Interface edits in a minibinder against a MORN repeat-containing protein

A lysine, ringed by hydroxyl groups from the binder, stood out in the modelled site on a MORN repeat-containing protein from a Bacteroidales bacterium. The site consisted mostly of strands, and the 88-residue minibinder laid its second and third helices across them. All structures and binding outcomes described here were computed predictions, and none was measured in an experiment.

Target sequence: MKTFYLTIGLILFVSISSLKAQDSCKVLVKNLQGAYNGGCKKGLAHGKGTANGVDSYEGSFKKGYPNGRGKYIWSTGAVYNGSWEMGVRNGEGTYAFIENGKEIIQDGIWKNDKYVGPKPILPRIIQKTNINSASFVRTGDGNSITIKITMNGVSQSVEDFSMSASSGTEFSNGVSIGFRGIGFPFTCKINFKSWNQMKSVLFDRKLEFEITQPGGWELKIEN

Starting binder sequence: SIEELLREMEELAEAYEAAGETSGAFTAGVYRERLRRASPEEQLLVLRAFRRYLVVFPAESDSEEVSRRREEVLRAVEAARREVERSR

Predicted starting complex, target first:
């Protein structure tokens, strides 16, 4: 009597039981639940790993969730590659999908699983003299820049103020100054004098910068 | 053909692994398995999704073997797509 075919049957069941070890480390995203291979901490997916459920994911995990850099592949064929924070898309990333037969790409910044817009191209400071800080914020679509000059968070009085720019029409409304109708790349030189906090020195202050990304902009000069 | 494309996708995954692109290798494996299991109705969706993936997400390394394999797979995907459309 030969037991050879019982041995073969046992080998197949050993393959099934090896899958049990992968299931001991939980992934807390429902559509990623299935086969997990990767790091584990306190029974939860942690560190680098791969998850294959209805959807697939490769990347970093924390406390059972996608967290850090990772690539998520939906069963529909959509793909997100980018940053994750506890199971939601957050930070820089690219999402490619099909909607109504049309291929769509959303490449840029994500917050709480929502696409915010393309990654900003930060303005370049060409020259900065006696300026404590200069910060730029893109406020949306448009072709304008608003400039505010502050000290300790409060509007600062200035002397001998002048600006020159590559394009646009200068404006002033008492609280803020700027340009409207600007073209890109936009370059600008700002010169003025203003007192230090103790009003003991009248500083000559200069800022020269370039903005390449079209839009509405705010520049805050803090002295 | 689908079978030829499946073989070329496996070779692409191997090229990714050799270049240290484990994420690319994983993704090629996911699409290969989905294509292998796809019904005739699902095949076009998988082929379009994989083509889009290759176009949108470049290789992470400067490996010439990976670049060459990606181009060959893109051509094979398009050929397979046309074949599936003709059989409809």
């Amino acid at each position: 009597m030969k037991t050879f075919y019982l041995t073969i049957g046992l080998i197949l069941f050993v393959s099934i039981s090896s899958l049990k070890a992968q299931d001991s480390c939980k992934v807390l995203v429902k559509n990623l639940q299935g086969a997990y291979n990767g790091g584990c901490k306190k029974g939860l997916a942690h560190g680098k790993g791969t998850a294959n459920g209805v959807d697939s994911y490769e990347g970093s995990f924390k406390k059972g969730y996608p967290n850090g850099r990772g690539k998520y592949i939906w069963s529909t064929g959509a793909v997100y590659n980018g940053s994750w924070e506890m199971g939601v898309r957050n930070g820089e990333g690219t999402y490619a999908f099909i909607e109504n037969g049309k291929e769509i790409i959303q490449d840029g910044i994500w917050k709480n699983d929502k696409y915010v817009g393309p990654k900003p191209i930060l303005p370049r400071i060409i020259q900065k003299t006696n300026i404590n800080s200069a910060s730029f914020v893109r406020t949306g679509d448009g072709n304008s820049i608003t400039i505010k000059i502050t000290m300790n968070g409060v509007s600062q009085s200035v002397e001998d103020f002048s600006m020159s720019a590559s394009s646009g029409t200068e404006f002033s409304n008492g609280v803020s100054i700027g340009f409207r109708g600007i073209g890109f790349p936009f370059t600008c030189k700002i010169n003025f004098k203003s007192w230090n906090q103790m009003k003991s020195v009248l500083f000559d202050r200069k800022l020269e910068f370039e903005i390449t990304q079209p839009g509405g902009w705010e520049l805050k000069i803090e002295n | 053909s689908i079978e030829e494309l499946l073989r070329e996708m496996e070779e692409l995954a191997e090229a990714y692994e050799a270049a240290g692109e484990t994420s690319g290798a994983f993704t090629a494996g996911v699409y290969r398995e989905r294509l292998r299991r796809a019904s005739p109705e699902e095949q076009l969706l998988v082929l379009r999704a994989f083509r889009r993936y290759l176009v949108v997400f470049p290789a992470e390394s400067d490996s010439e073997e990976v670049s060459r394999r990606r181009e060959e797979v893109l051509r094979a995907v398009e050929a397979a797509r046309r074949e599936v459309e003709r059989s409809r």

That lysine, target K71, formed hydrogen bonds with binder S23, T27 and Y53. Helix 2 of the binder also presented F26, V30, Y31 and R34, while helix 3 and the following loop presented A49, R51, R52, V56 and F57. Each mutant was made from and compared with the working design, meaning the best design so far, initially the starting sequence.

S23G in the binder, when compared with the working design, produced much looser predicted binding. The serine hydroxyl had hydrogen-bonded to target E58 and K71, and the mutant could not be placed reliably on the target. Glycine removes that hydroxyl and tends to destabilize helices, either of which may have contributed.

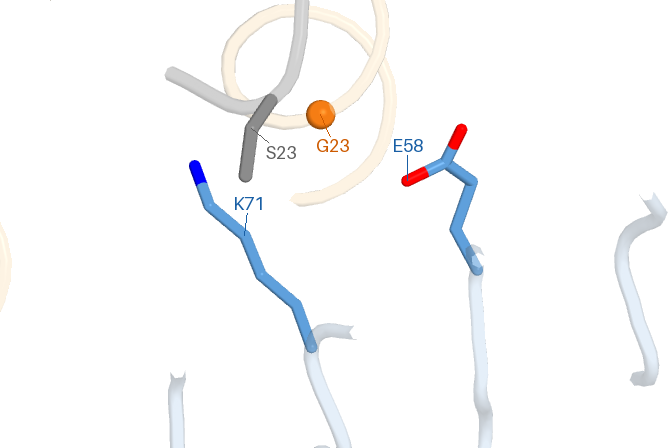
Binder edit S23G beside target E58 and K71, with the old side chain in gray, the new residue in orange and target residues in blue. Here and below, any dashes link polar atoms that lie close in one sampled model; only those that persist from model to model count as bonds in the text.

What was modelled next was R48K/R51Y, and it appeared to impair binding severely. On helix 3, R48 had only grazed target E103, whereas R51 had formed a salt bridge with it. No dependable complex emerged. Losing the charge pair was a possible cause, although the effects of the two edits could not be separated.

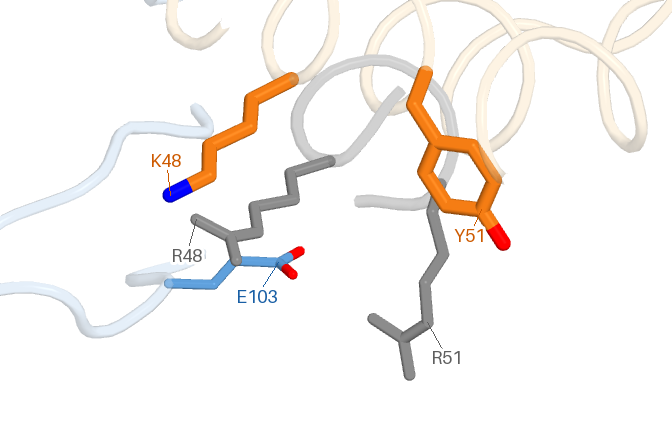
Binder edits R48K/R51Y with target E103.

The predicted effect of Y31H/R34Y on affinity was strongly detrimental. Both helix 2 residues had hydrogen-bonded to the target backbone, Y31 at G77 and R34 at I73 and W74. The mutant's position was uncertain, but a shorter histidine and a rigid tyrosine plausibly could not reach the same backbone groups.

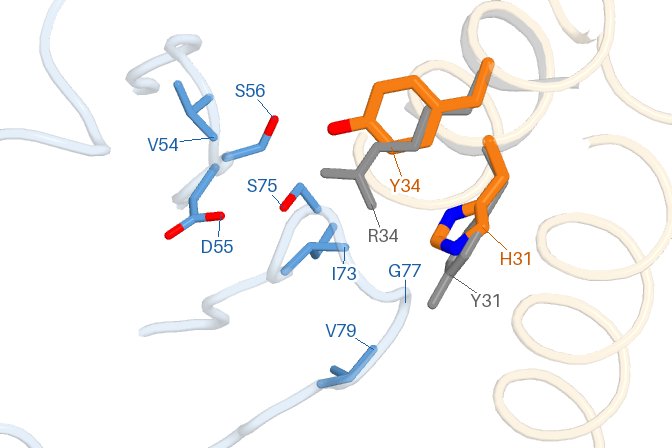
Y31H/R34Y laid onto the working design's pose, near target residues including I73, S75, G77 and V79.

With Y53F/V56Y, the modelled association with the target seemed to deteriorate sharply, leaving no well-defined binding mode. On helix 3, Y53 had hydrogen-bonded to target K71 and rested against K71 and V79, while V56 had touched target A96 and I105. The missing hydroxyl, crowding from a ring in place of valine, or both could have been responsible.

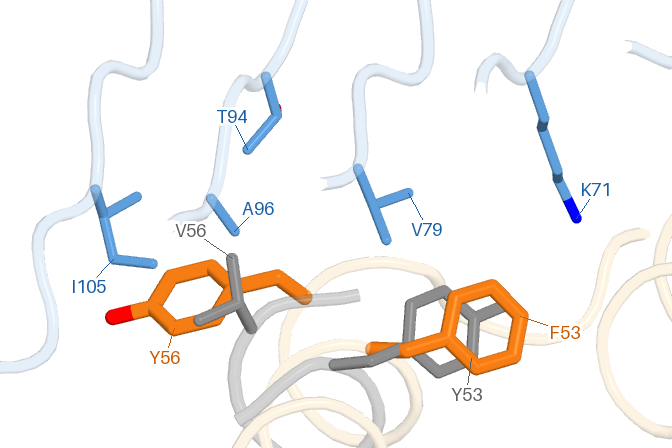
Binder edits Y53F/V56Y with target K71, V79, T94, A96 and I105.

The computed outcome of T27D/V30E was a large loss of binding. Binder T27 had hydrogen-bonded to target K71 and lain against K71 and I73, and V30 had covered target S56 and I73. The mutant found no convincing placement. Despite the nearby lysine, burying carboxylates around a nonpolar isoleucine was probably costly.

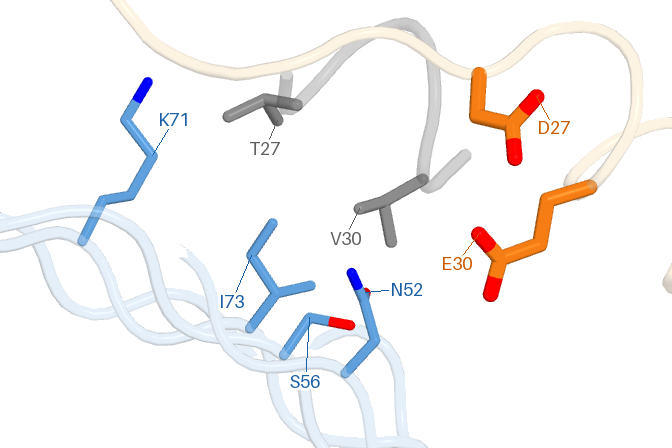
T27D/V30E laid onto the working design's pose, with target N52, S56, K71 and I73.

R51N, set against the working design, produced looser predicted binding. The short, neutral asparagine gave up the salt bridge to target E103 and made no lasting contact. Neighbouring binder R52 also lost its salt bridge to E103, while gaining a hydrogen bond to the target G77 backbone and contact with F97 and I98. These gains apparently did not make up the difference.

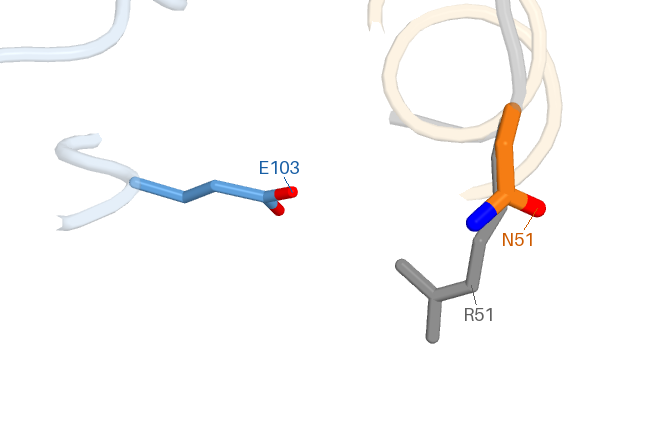
Binder edit R51N with target E103.

The mutant modelled in this case was S23Y/R34M, and it appeared to impair binding greatly, with no trustworthy bound arrangement. Tyrosine was perhaps too bulky for the place where serine had bonded to target E58 and K71. Methionine, for its part, could not donate arginine's hydrogen bonds to the backbone of target I73 and W74.

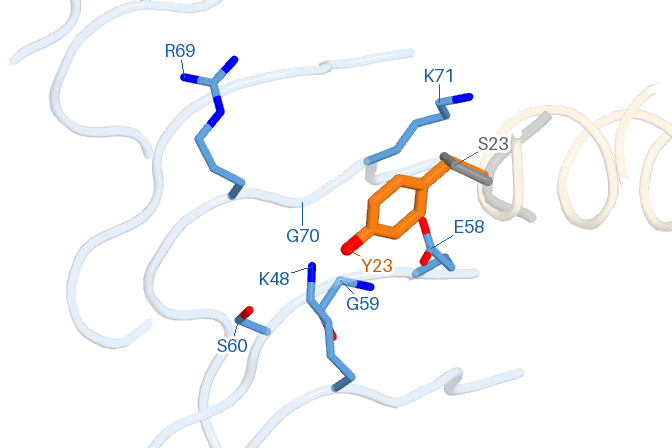
S23Y laid onto the working design's pose, near target residues including E58, G59, S60 and K71.

The expected effect of F26L on affinity was highly detrimental. The phenylalanine on helix 2 had spread over target T50, N52, S56, Y57 and E58, and the mutant had no reliable position. Leucine is also hydrophobic, which suggested that this patch needed the breadth and flatness of a ring. The starting sequence remained the working design.

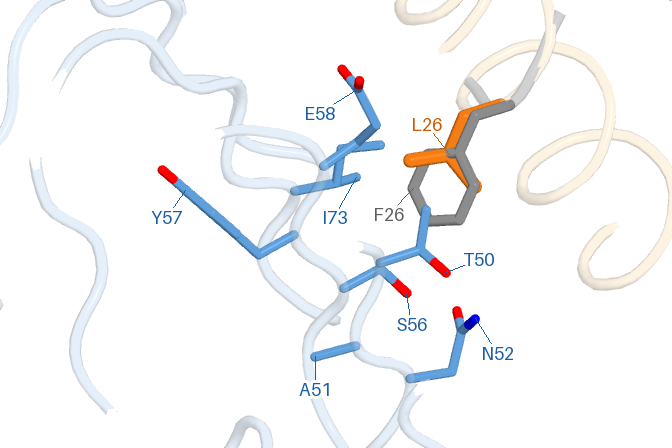
F26L laid onto the working design's pose, near target residues including T50, N52, S56, Y57 and E58.

With F26W, the predicted association seemed to improve greatly. Tryptophan kept the contacts with target T50, S56, Y57 and E58 and exchanged N52 for I73. Binder Y31 also came against I73, while T27 lost that contact. Taken with the leucine result, this suggested that a broader aromatic face covered the strands better. F26W was carried into the working design.

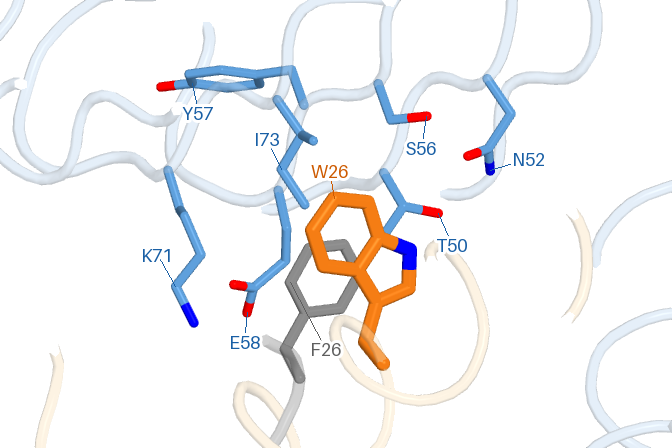
Binder edit F26W with target T50, N52, S56, Y57, E58, K71 and I73.

The outcome of Y31F/V55K was a predicted gain in binding. Binder position 31 lost its hydrogen bond to the target G77 backbone but stayed against I73 and added V79, nonpolar partners well suited to phenylalanine. Position 55 on helix 3 made no persistent contact before or after. The contacts pointed toward Y31F, but neither edit was tested alone. Both joined F26W in the working design.

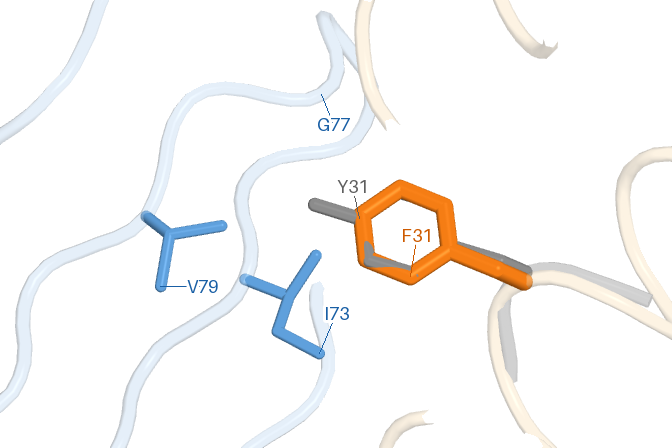
Binder edit Y31F with target I73, G77 and V79.

R52N, when compared with the updated working design, produced roughly equivalent predicted binding. By this stage R52 hydrogen-bonded to the target G77 backbone and lay along A96, F97, I98 and E103, of which asparagine retained only E103. Meanwhile binder K55 formed a salt bridge with target E103 and binder F31 reached G77, which may have compensated. The edit was not kept.

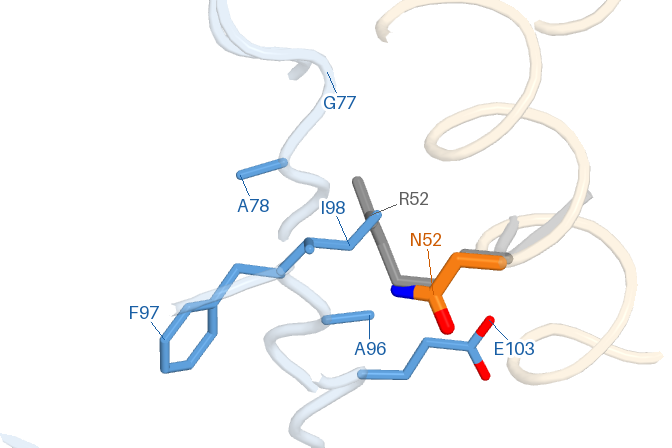
Binder edit R52N with target G77, A78, A96, F97, I98 and E103.

When R34Y/Y53W was modelled, it appeared to impair binding severely, and no credible complex formed. The pair removed both the arginine that bonded to the backbone of target I73 and W74 and the hydroxyl that bonded to target K71. Tryptophan may also have fitted poorly against K71 and V79.

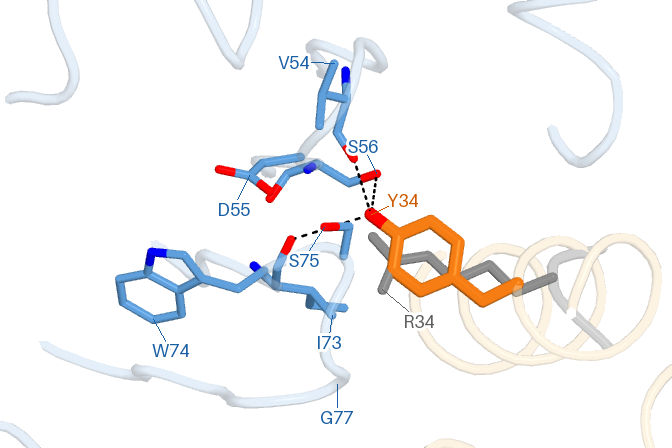
Binder edit R34Y near target residues including V54, D55, I73, W74 and S75.

The computed effect of T27V/R34N on affinity was strongly detrimental. V27, lacking a hydroxyl, left target K71 and touched I73, while N34 held no stable contact. Binder Y53 also stopped resting against K71. A new salt bridge from binder E60 to that lysine was apparently too little to offset these losses.

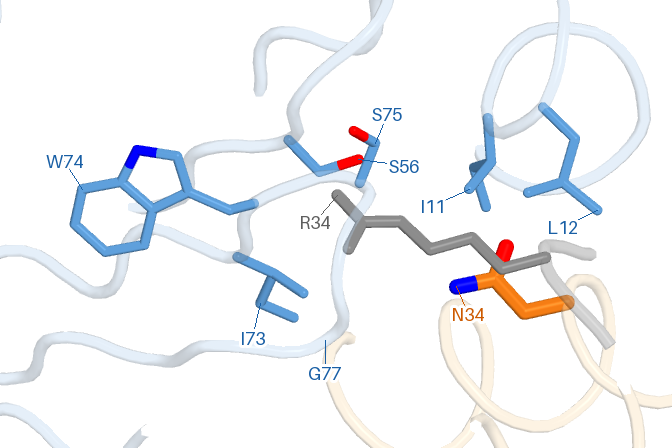
Binder edit R34N near target residues including S56, I73, W74, S75 and G77.

With S23R, the modelled association seemed to deteriorate drastically, and the binder's placement became uncertain. Arginine might in principle have paired with target E58, but it also brought a long, positive side chain next to target K71. Together with the glycine and tyrosine mutants, this suggested a position suited to a small hydrogen-bonding residue.

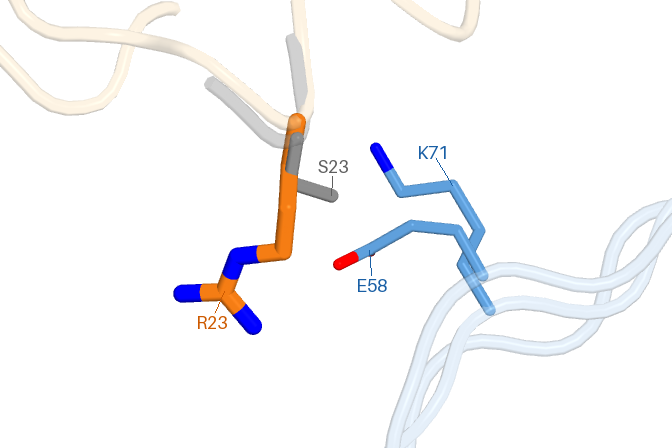
Binder edit S23R with target E58 and K71.

The outcome of R34N alone was a large predicted loss of binding. Asparagine, probably too short, did not maintain the hydrogen bonds to the backbone of target I73 and W74. Binder R52 gained a salt bridge with target E103 but let go of G77, F97 and I98. Replacing R34 was thus enough for a large loss, leaving open the individual effects of the edits previously paired with changes there.

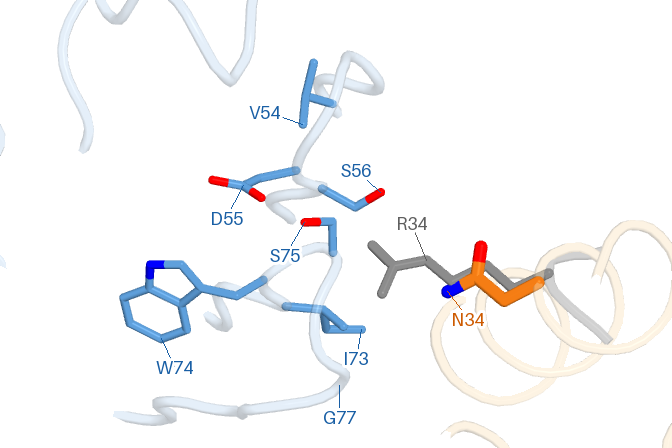
Binder edit R34N with target V54, D55, S56, I73, W74, S75 and G77.

A49Q, relative to the working design, produced looser predicted binding. The glutamine on helix 3 kept alanine's contact with target G77 and added a hydrogen bond to the T76 backbone. However, binder R52 lost contact with target A96 and F97, so the longer side chain may have disturbed its neighbour at a cost greater than the new bond was worth.

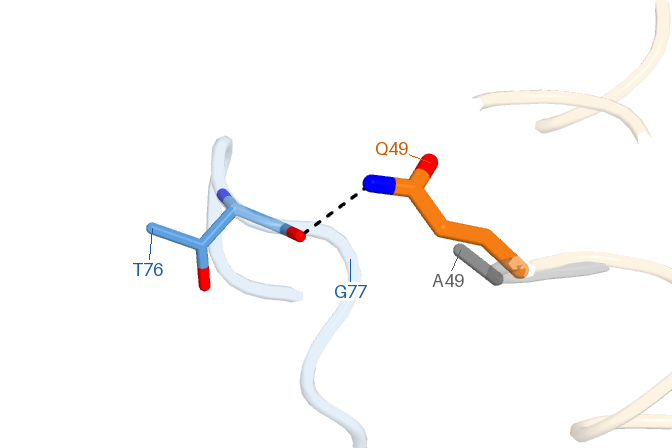
Binder edit A49Q with target T76 and G77.

What was modelled here was F31V/R51E, and it appeared to impair binding greatly, giving no settled arrangement on the target. Valine was probably too small to span target I73 and V79 as F31 had. R51 only brushed target E103 in the working design, but glutamate would have placed a like charge near it. Either edit could have driven the loss.

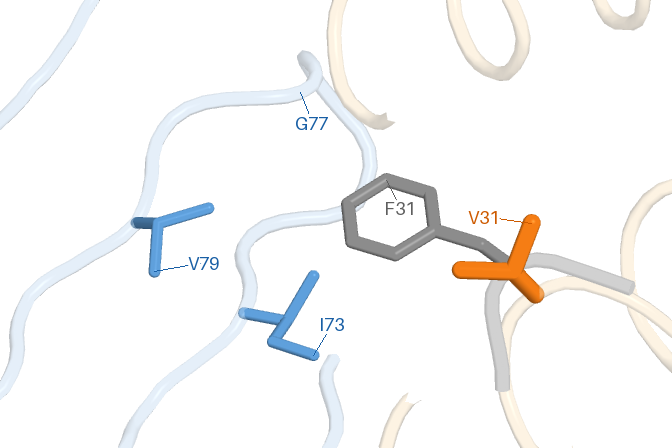
Binder edit F31V with target I73, G77 and V79.

The best design overall carried F26W/Y31F/V55K. It was predicted to bind far better than the starting design, and its interface was modelled with confidence.

Final binder sequence: SIEELLREMEELAEAYEAAGETSGAWTAGVFRERLRRASPEEQLLVLRAFRRYLKVFPAESDSEEVSRRREEVLRAVEAARREVERSR

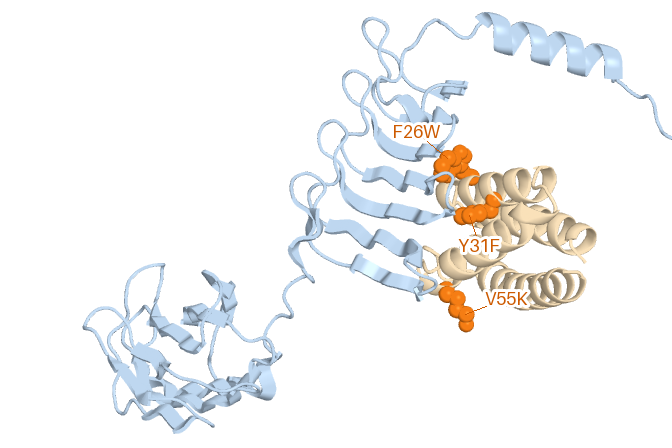
The whole final complex, with the target in pale blue, the binder in pale orange and side chains that differ from the start as orange spheres.

The predictions favored a binder that combined broad aromatic packing with well-placed hydrogen bonds. On helix 2, this meant tryptophan at 26 across target T50, S56, Y57, E58 and I73, a small serine at 23 bonding to target E58 and K71, and a long arginine at 34 reaching the backbone of target I73 and W74. Single edits supported each of these choices. Evidence from paired edits was less direct, but was consistent with nonpolar V30 and F31 around target I73, the hydroxyls of T27 and Y53 at target K71, and a compact V56 against target A96 and I105.

Elsewhere on the binder, the predictions preferred alanine to glutamine at 49 and tolerated asparagine at 52. A positive side chain within reach of target E103 seemed useful, although the contribution of K55 was never isolated. Binder F57 covered target V79, N81, T94 and A96 but was not varied. The changes the predictions argued against were shrinking the ring at 26, removing or enlarging the side chain at 23, replacing the arginine at 34 and, more tentatively, placing acidic residues beside target I73 or E103.